Designing a minibinder against the Ecp2 effector domain of Pseudocercospora

This site asks a binder to cover a greasy patch while satisfying the polar groups around it. The target, an Ecp2 effector protein domain-containing protein from Pseudocercospora, presents a helix bearing alanines and an isoleucine beside a strand rich in polar side chains. Burying the first sheds water favorably, but burying the second is costly unless new hydrogen bonds replace those made with water.

The target sequence: MQLSITTLSAILAALASHPALVAANGCYSGGETWGQVADAGTIAAARETFCNNNAGDFAADQTKSSCANFDSGNSINWSVHINGVGTTLLSSDCVAALTIEINACEHGSEQDHGRFHYKADPNAGKCP

The starting binder, 87 residues long: QEPKGFSSPEQIIKNMFIIAKNKDLTPDQKANLMSQNAYSLDETKAKLSSKQKKELKEIYKIFKEKYKDDPAFEDFKEIVKKYFKKI

Computed backbone of the complex, before any changes:
Amino acid sequence: MQLSITTLSAILAALASHPALVAANGCYSGGETWGQVADAGTIAAARETFCNNNAGDFAADQTKSSCANFDSGNSINWSVHINGVGTTLLSSDCVAALTIEINACEHGSEQDHGRFHYKADPNAGKCP
Amino acid sequence: QEPKGFSSPEQIIKNMFIIAKNKDLTPDQKANLMSQNAYSLDETKAKLSSKQKKELKEIYKIFKEKYKDDPAFEDFKEIVKKYFKKI
Repeated sequence: MQLSITTLSAILAALASHPALVAANGCYSGGETWGQVADAGTIAAARETFCNNNAGDFAADQTKSSCANFDSGNSINWSVHINGVGTTLLSSDCVAALTIEINACEHGSEQDHGRFHYKADPNAGKCP
Repeated sequence: QEPKGFSSPEQIIKNMFIIAKNKDLTPDQKANLMSQNAYSLDETKAKLSSKQKKELKEIYKIFKEKYKDDPAFEDFKEIVKKYFKKI
């Protein structure tokens, strides 16, 4: 009859020691750190490239995303999604929002800024 | 398709603090992101807790001091004022 009490304790301990796969505050709990992918300047250049290629007009509920490989053997997944009616995203707003997602969390993050949802996700291994 | 964003009032307000403390963005970029986050907060239609109102007032004071002359701050200000009788 030990299983009921011990199982509850183990479940509570496991929940307390394992952050959610997607953190409640938008931070990723696992995966690579930014430093494991590239230096800050290289990451900033990749952010600029993504925003220059993917800003502009969004159709309703559209997602634009890409994956970039780095000399480390690791990668970054970038994404921007518009919630609802389409509009135009300025490249400068894309850059600003993704700068926040890079700087906010060691393992990357995703968050809304206005009508757009942004993802900056450093990962182990190359793009698929 | 990625899931839609995680736009609780708590997350939006935390985001506003992160923007306010960021050292890489220009004042205009900060003001624009701040106004976009204020718009998101307004769209939640949520009634803010006392803690959340205190946090929002703190963000407002930081941005008023540094960005009062930026046109984007006016959008932020107009939305934030809805949560207070006087600010």

Every structure here is computed, and the effect of each sequence change is inferred from those predictions rather than measured.

At the start, the binder's I18, I19, N22, L25, Q29 and L33 cover the target helix around A96 and I100, while its S7, N15 and N37 hydrogen-bond to target D112 and H113. Each variant is made from, and compared with, the best design so far, called the template. Edits always refer to binder residues.

N22E is predicted to boost binding greatly. In the loop after the binder's first helix, asparagine only rests against target I100. Glutamate keeps that contact and also hydrogen-bonds to target N103, plausibly because it reaches one carbon farther. The pose shifts, and binder N15 gains a hydrogen bond to target Q111. This variant becomes the template.

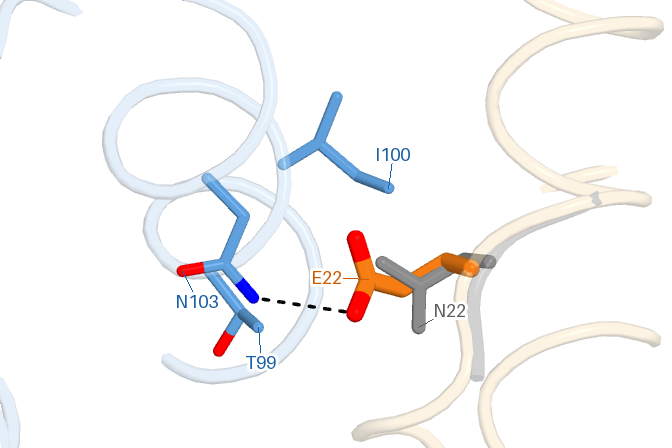
N22E near target T99, I100 and N103, with the old side chain gray, the new one orange and target residues blue. Dashes in these pictures mark polar contacts in a single prediction; a bond that most other predictions lack is treated as absent in the text.

E10Q/L33M/I62V/K66M is predicted to diminish binding. In the second helix, M33 retains leucine's contacts and adds target I100. V62 and M66, in the third helix, newly touch the target's N-terminal segment, while position 10 stays uninvolved. However, the binder moves, losing I19's contact with target I100 and N37's hydrogen bond to target H113. No single edit can be blamed, and none is kept.

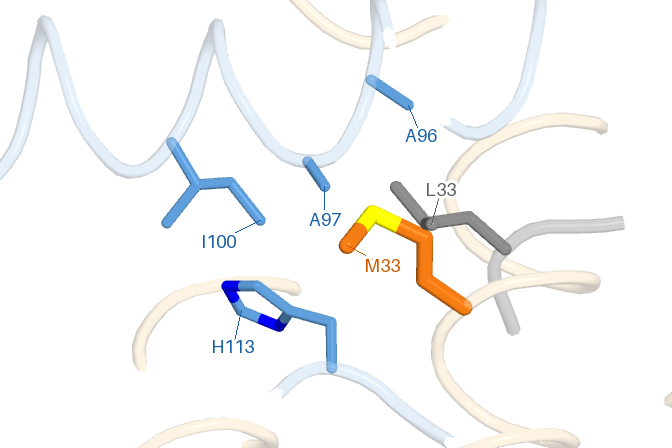
L33M beside target A96, A97, I100 and H113.

With I19E, predicted binding falls sharply. The first-helix isoleucine lies against target I100, and with glutamate the model cannot place the binder reliably. A charge probably suits this hydrocarbon contact poorly, so I19 stays.

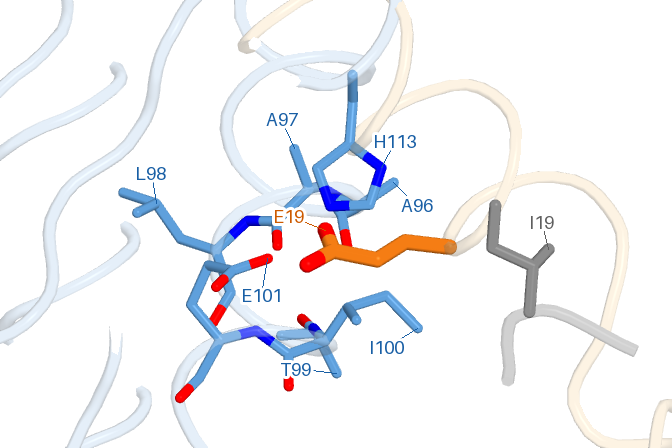
I19E overlaid on the template pose, near target A96, I100 and E101.

N37F is also predicted to diminish binding greatly. This second-helix asparagine hydrogen-bonds to target H113, which phenylalanine cannot do, and the ring may also be too bulky. No dependable complex emerges, and the edit is dropped.

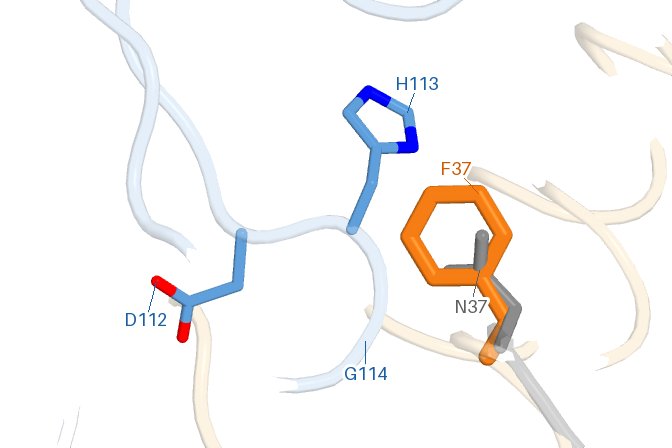
N37F overlaid on the template pose, near target D112, H113 and G114.

E22M brings a large predicted loss of binding. Methionine could in principle cover target I100, but it cannot reproduce glutamate's hydrogen bond to target N103, and the binder's placement becomes uncertain. Together with N22E, this suggests that the position needs both reach and a polar tip. E22 remains.

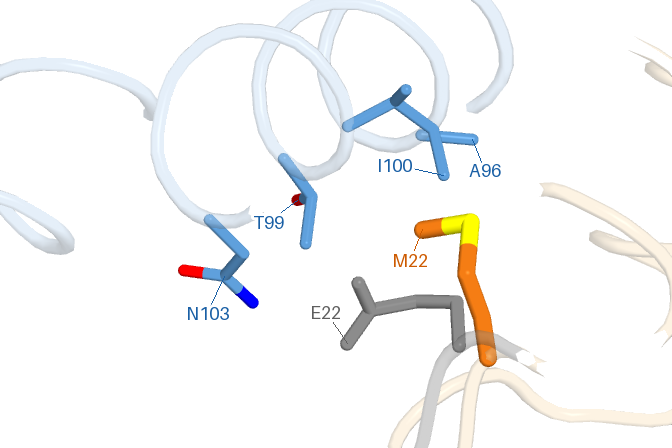
E22M overlaid on the template pose, near target T99, I100 and N103.

A20G is predicted to boost binding. Neither alanine nor glycine at this first-helix position makes steady contact with the target, so the effect looks indirect. In the adjusted pose, binder N32 hydrogen-bonds to target D93, and binder N15 trades its hydrogen bond to target Q111 for packing. Glycine may let the end of the helix settle differently. The template now carries N22E/A20G.

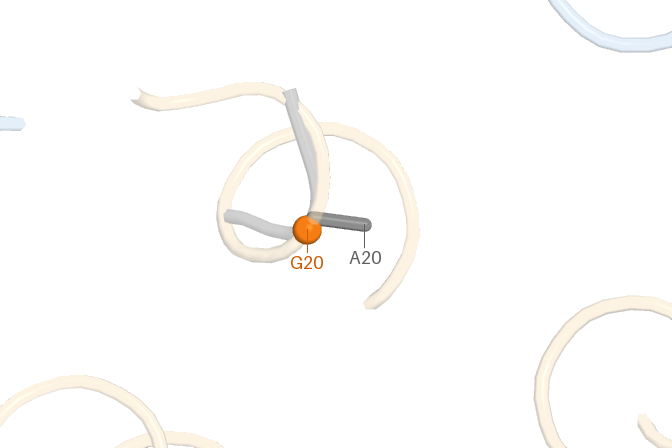
A20G, with no target residue close enough to draw.

E55W leaves predicted binding essentially unchanged. The third-helix glutamate has no steady partner, whereas tryptophan lies against target S17, H18 and P19. Binder Q11 and K14 also gain contacts, while N15 stops packing against target Q111. Extra contact evidently need not help, and the template is retained.

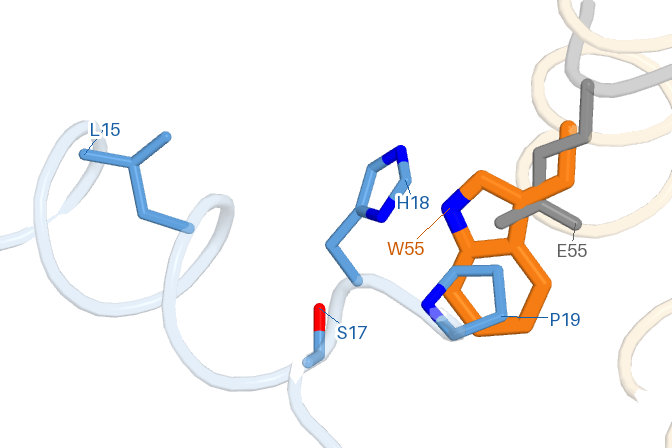
E55W beside target L15, S17, H18 and P19.

K14Q is predicted to diminish binding. Both side chains rest on target A24 from the first helix, so the local contacts do not explain the result. Lysine's positive charge is gone, as is the hydrogen bond elsewhere between binder N32 and target D93. K14 is kept.

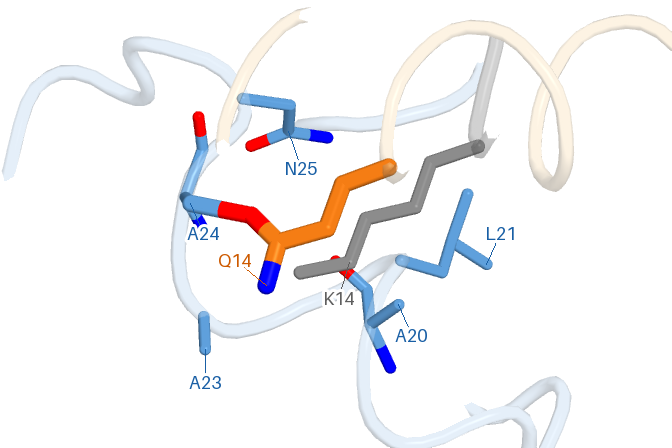
K14Q near target L21, A23, A24 and N25.

For S40P, the prediction is much weaker binding. Serine only grazes target G114, and proline makes no steady contact. Lacking a backbone NH, proline may distort the second helix. The pose changes, and despite gains elsewhere, binder N15 no longer packs against target H113, nor binder I18 against target I100. The edit is discarded.

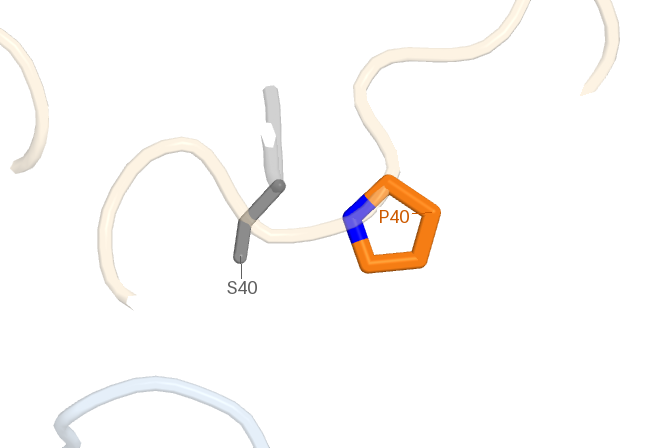
S40P, with no target residue close enough to draw.

Q29K/L33Y/E55F/E58Q is predicted to diminish binding severely. In the template, Q29 and L33 both touch target A96, while E55 and E58 sit outside the interface. The variant has no trustworthy docked arrangement. A new charge and a large ring may crowd the target helix, but the edits cannot be separated, and all are dropped.

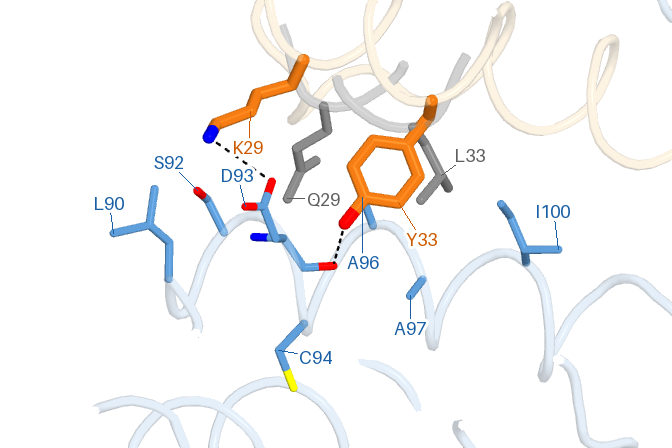
L33Y and Q29K near target D93, A96, A97 and I100.

Predicted binding also drops steeply with F6H/Q11R/L25Y/I62L. F6 and Q11 only brush target D112 and A24, respectively, and I62 has no steady contact, but the loop residue L25 nestles against target A96, T99 and I100. The model finds no convincing complex. Losing that leucine's fit is one possible cause, untested alone, and the template stands.

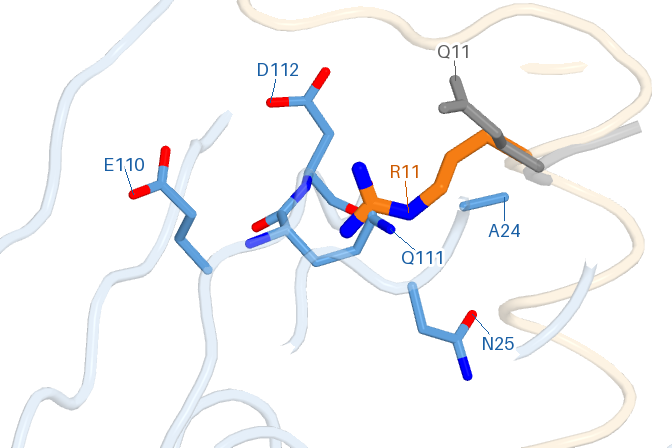
Q11R overlaid on the template pose, near target A24, N25 and D112.

L33I is predicted to diminish binding. Isoleucine keeps leucine's contacts with target A96, A97 and H113 and adds I100. Meanwhile, binder I18 and E22 lose I100, and binder N32 loses its hydrogen bond to target D93. Branching closer to the backbone may disturb how neighboring residues seat, so leucine stays.

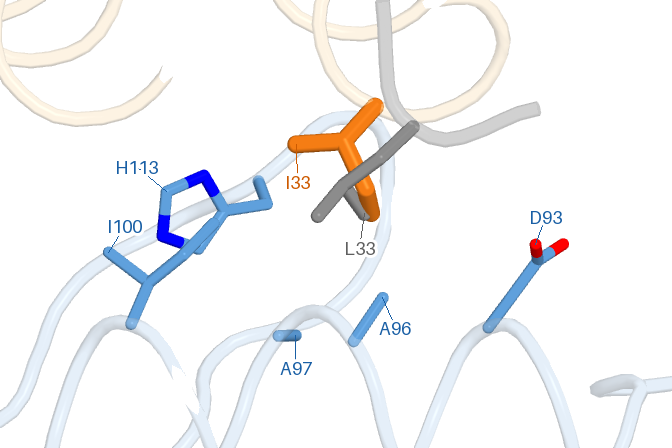
L33I beside target A96, A97, I100 and H113.

K14V produces a large decline in predicted binding. Valine still touches target A24 and adds L21, and the repositioned binder gains contacts through F6, S7 and Q11. These gains do not account for a loss. Since glutamine also fares worse, lysine's length or charge may matter, and it is retained.

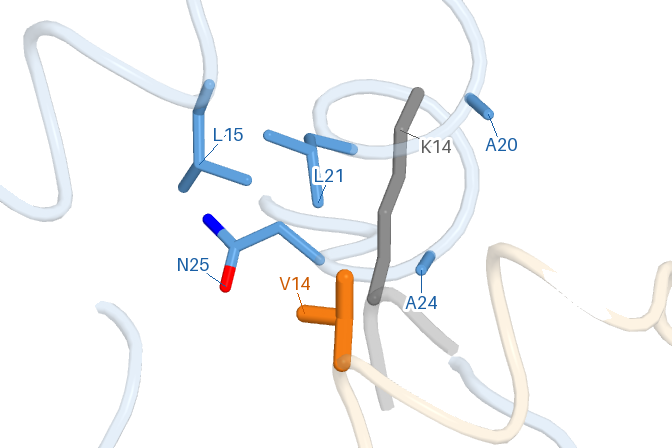
K14V near target L21, A24 and N25.

D24V is predicted to diminish binding greatly. The loop aspartate hydrogen-bonds to target N103, whereas valine merely skims target T99 in an altered pose. As at position 22, a polar partner for N103 appears important. D24 stays.

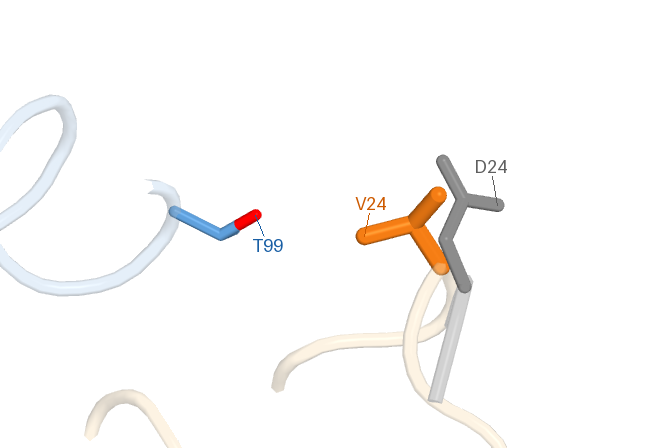
D24V beside target T99.

With L33F, binding is predicted to be far weaker. The ring keeps leucine's partners and adds target I100, but the binder shifts, and its S7 and N15 both lose their hydrogen bonds to target D112. Every variant replacing L33 has fared worse, which suggests that this spot is sensitive to shape as well as size. The edit is not kept.

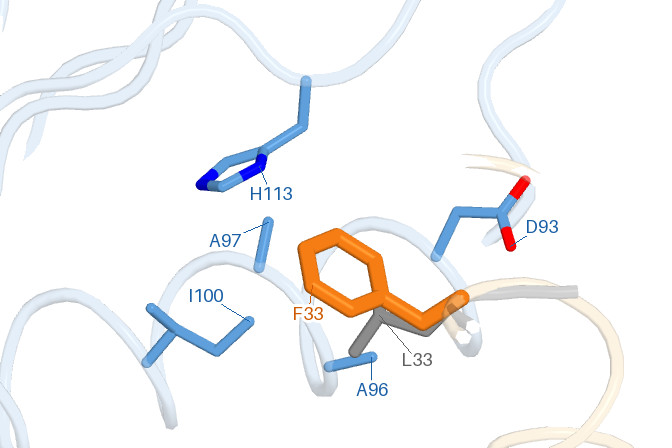
L33F beside target A96, A97, I100 and H113.

K4N/N15S/I18T/E58Y is predicted to boost binding. In the first helix, S15 preserves asparagine's hydrogen bond to the backbone of target D112 and adds one to H113. T18 gives up isoleucine's contact with target I100 and hydrogen-bonds to Q111. Position 4 remains marginal, and position 58 makes no steady contact. As the pose shifts, binder S7 gains a hydrogen bond to target N83, binder N37 switches from target H113 to the G114 backbone, and the N32 bond to target D93 is lost. Small hydroxyl side chains plausibly suit the polar strand, though no edit can be credited alone. All are carried forward.

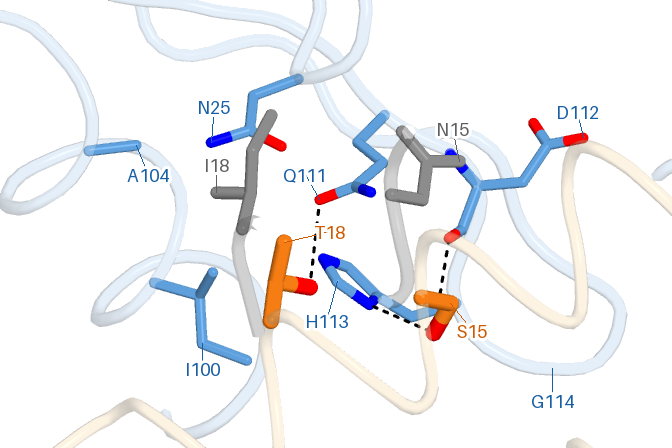
N15S and I18T near target I100, Q111, D112 and H113.

The best design overall thus carries K4N/N15S/I18T/A20G/N22E/E58Y. It has a confidently modelled interface and is predicted to bind far better than the start.

Its sequence: QEPNGFSSPEQIIKSMFTIGKEKDLTPDQKANLMSQNAYSLDETKAKLSSKQKKELKYIYKIFKEKYKDDPAFEDFKEIVKKYFKKI

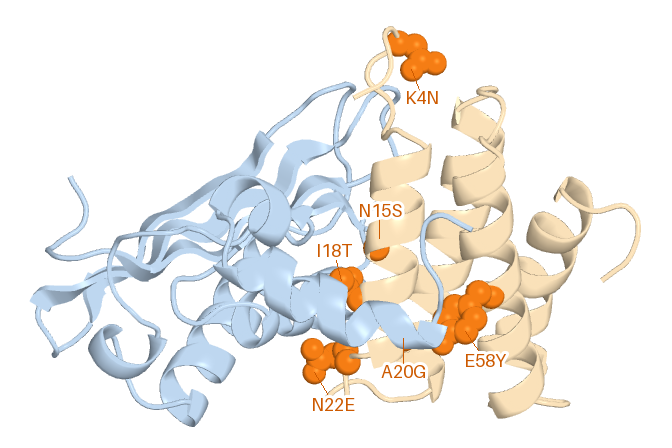
The final complex, with the target pale blue, the binder pale orange and side chains that differ from the start as orange spheres.

The predictions favor a compact aliphatic patch surrounded by well-placed polar groups. Binder I19, L25 and L33 cover the target helix around A96 and I100, with leucine preferred at 33. Target N103 is best served by hydrogen-bonding side chains at both binder positions 22 and 24, here glutamate and aspartate. Along target Q111 to G114, the favored design uses small polar residues: S7, S15, T18 and N37. It also keeps lysine at 14 and glycine at 20, although contacts explain those preferences less well.

The predictions disfavor a charge at binder position 19, nonpolar replacements at 22, 24 or 37, bulkier or differently branched residues at 33, and proline at 40. Added contact with the target's N-terminal segment brings no predicted benefit in these variants, so preserving the central fit looks more useful than enlarging the interface.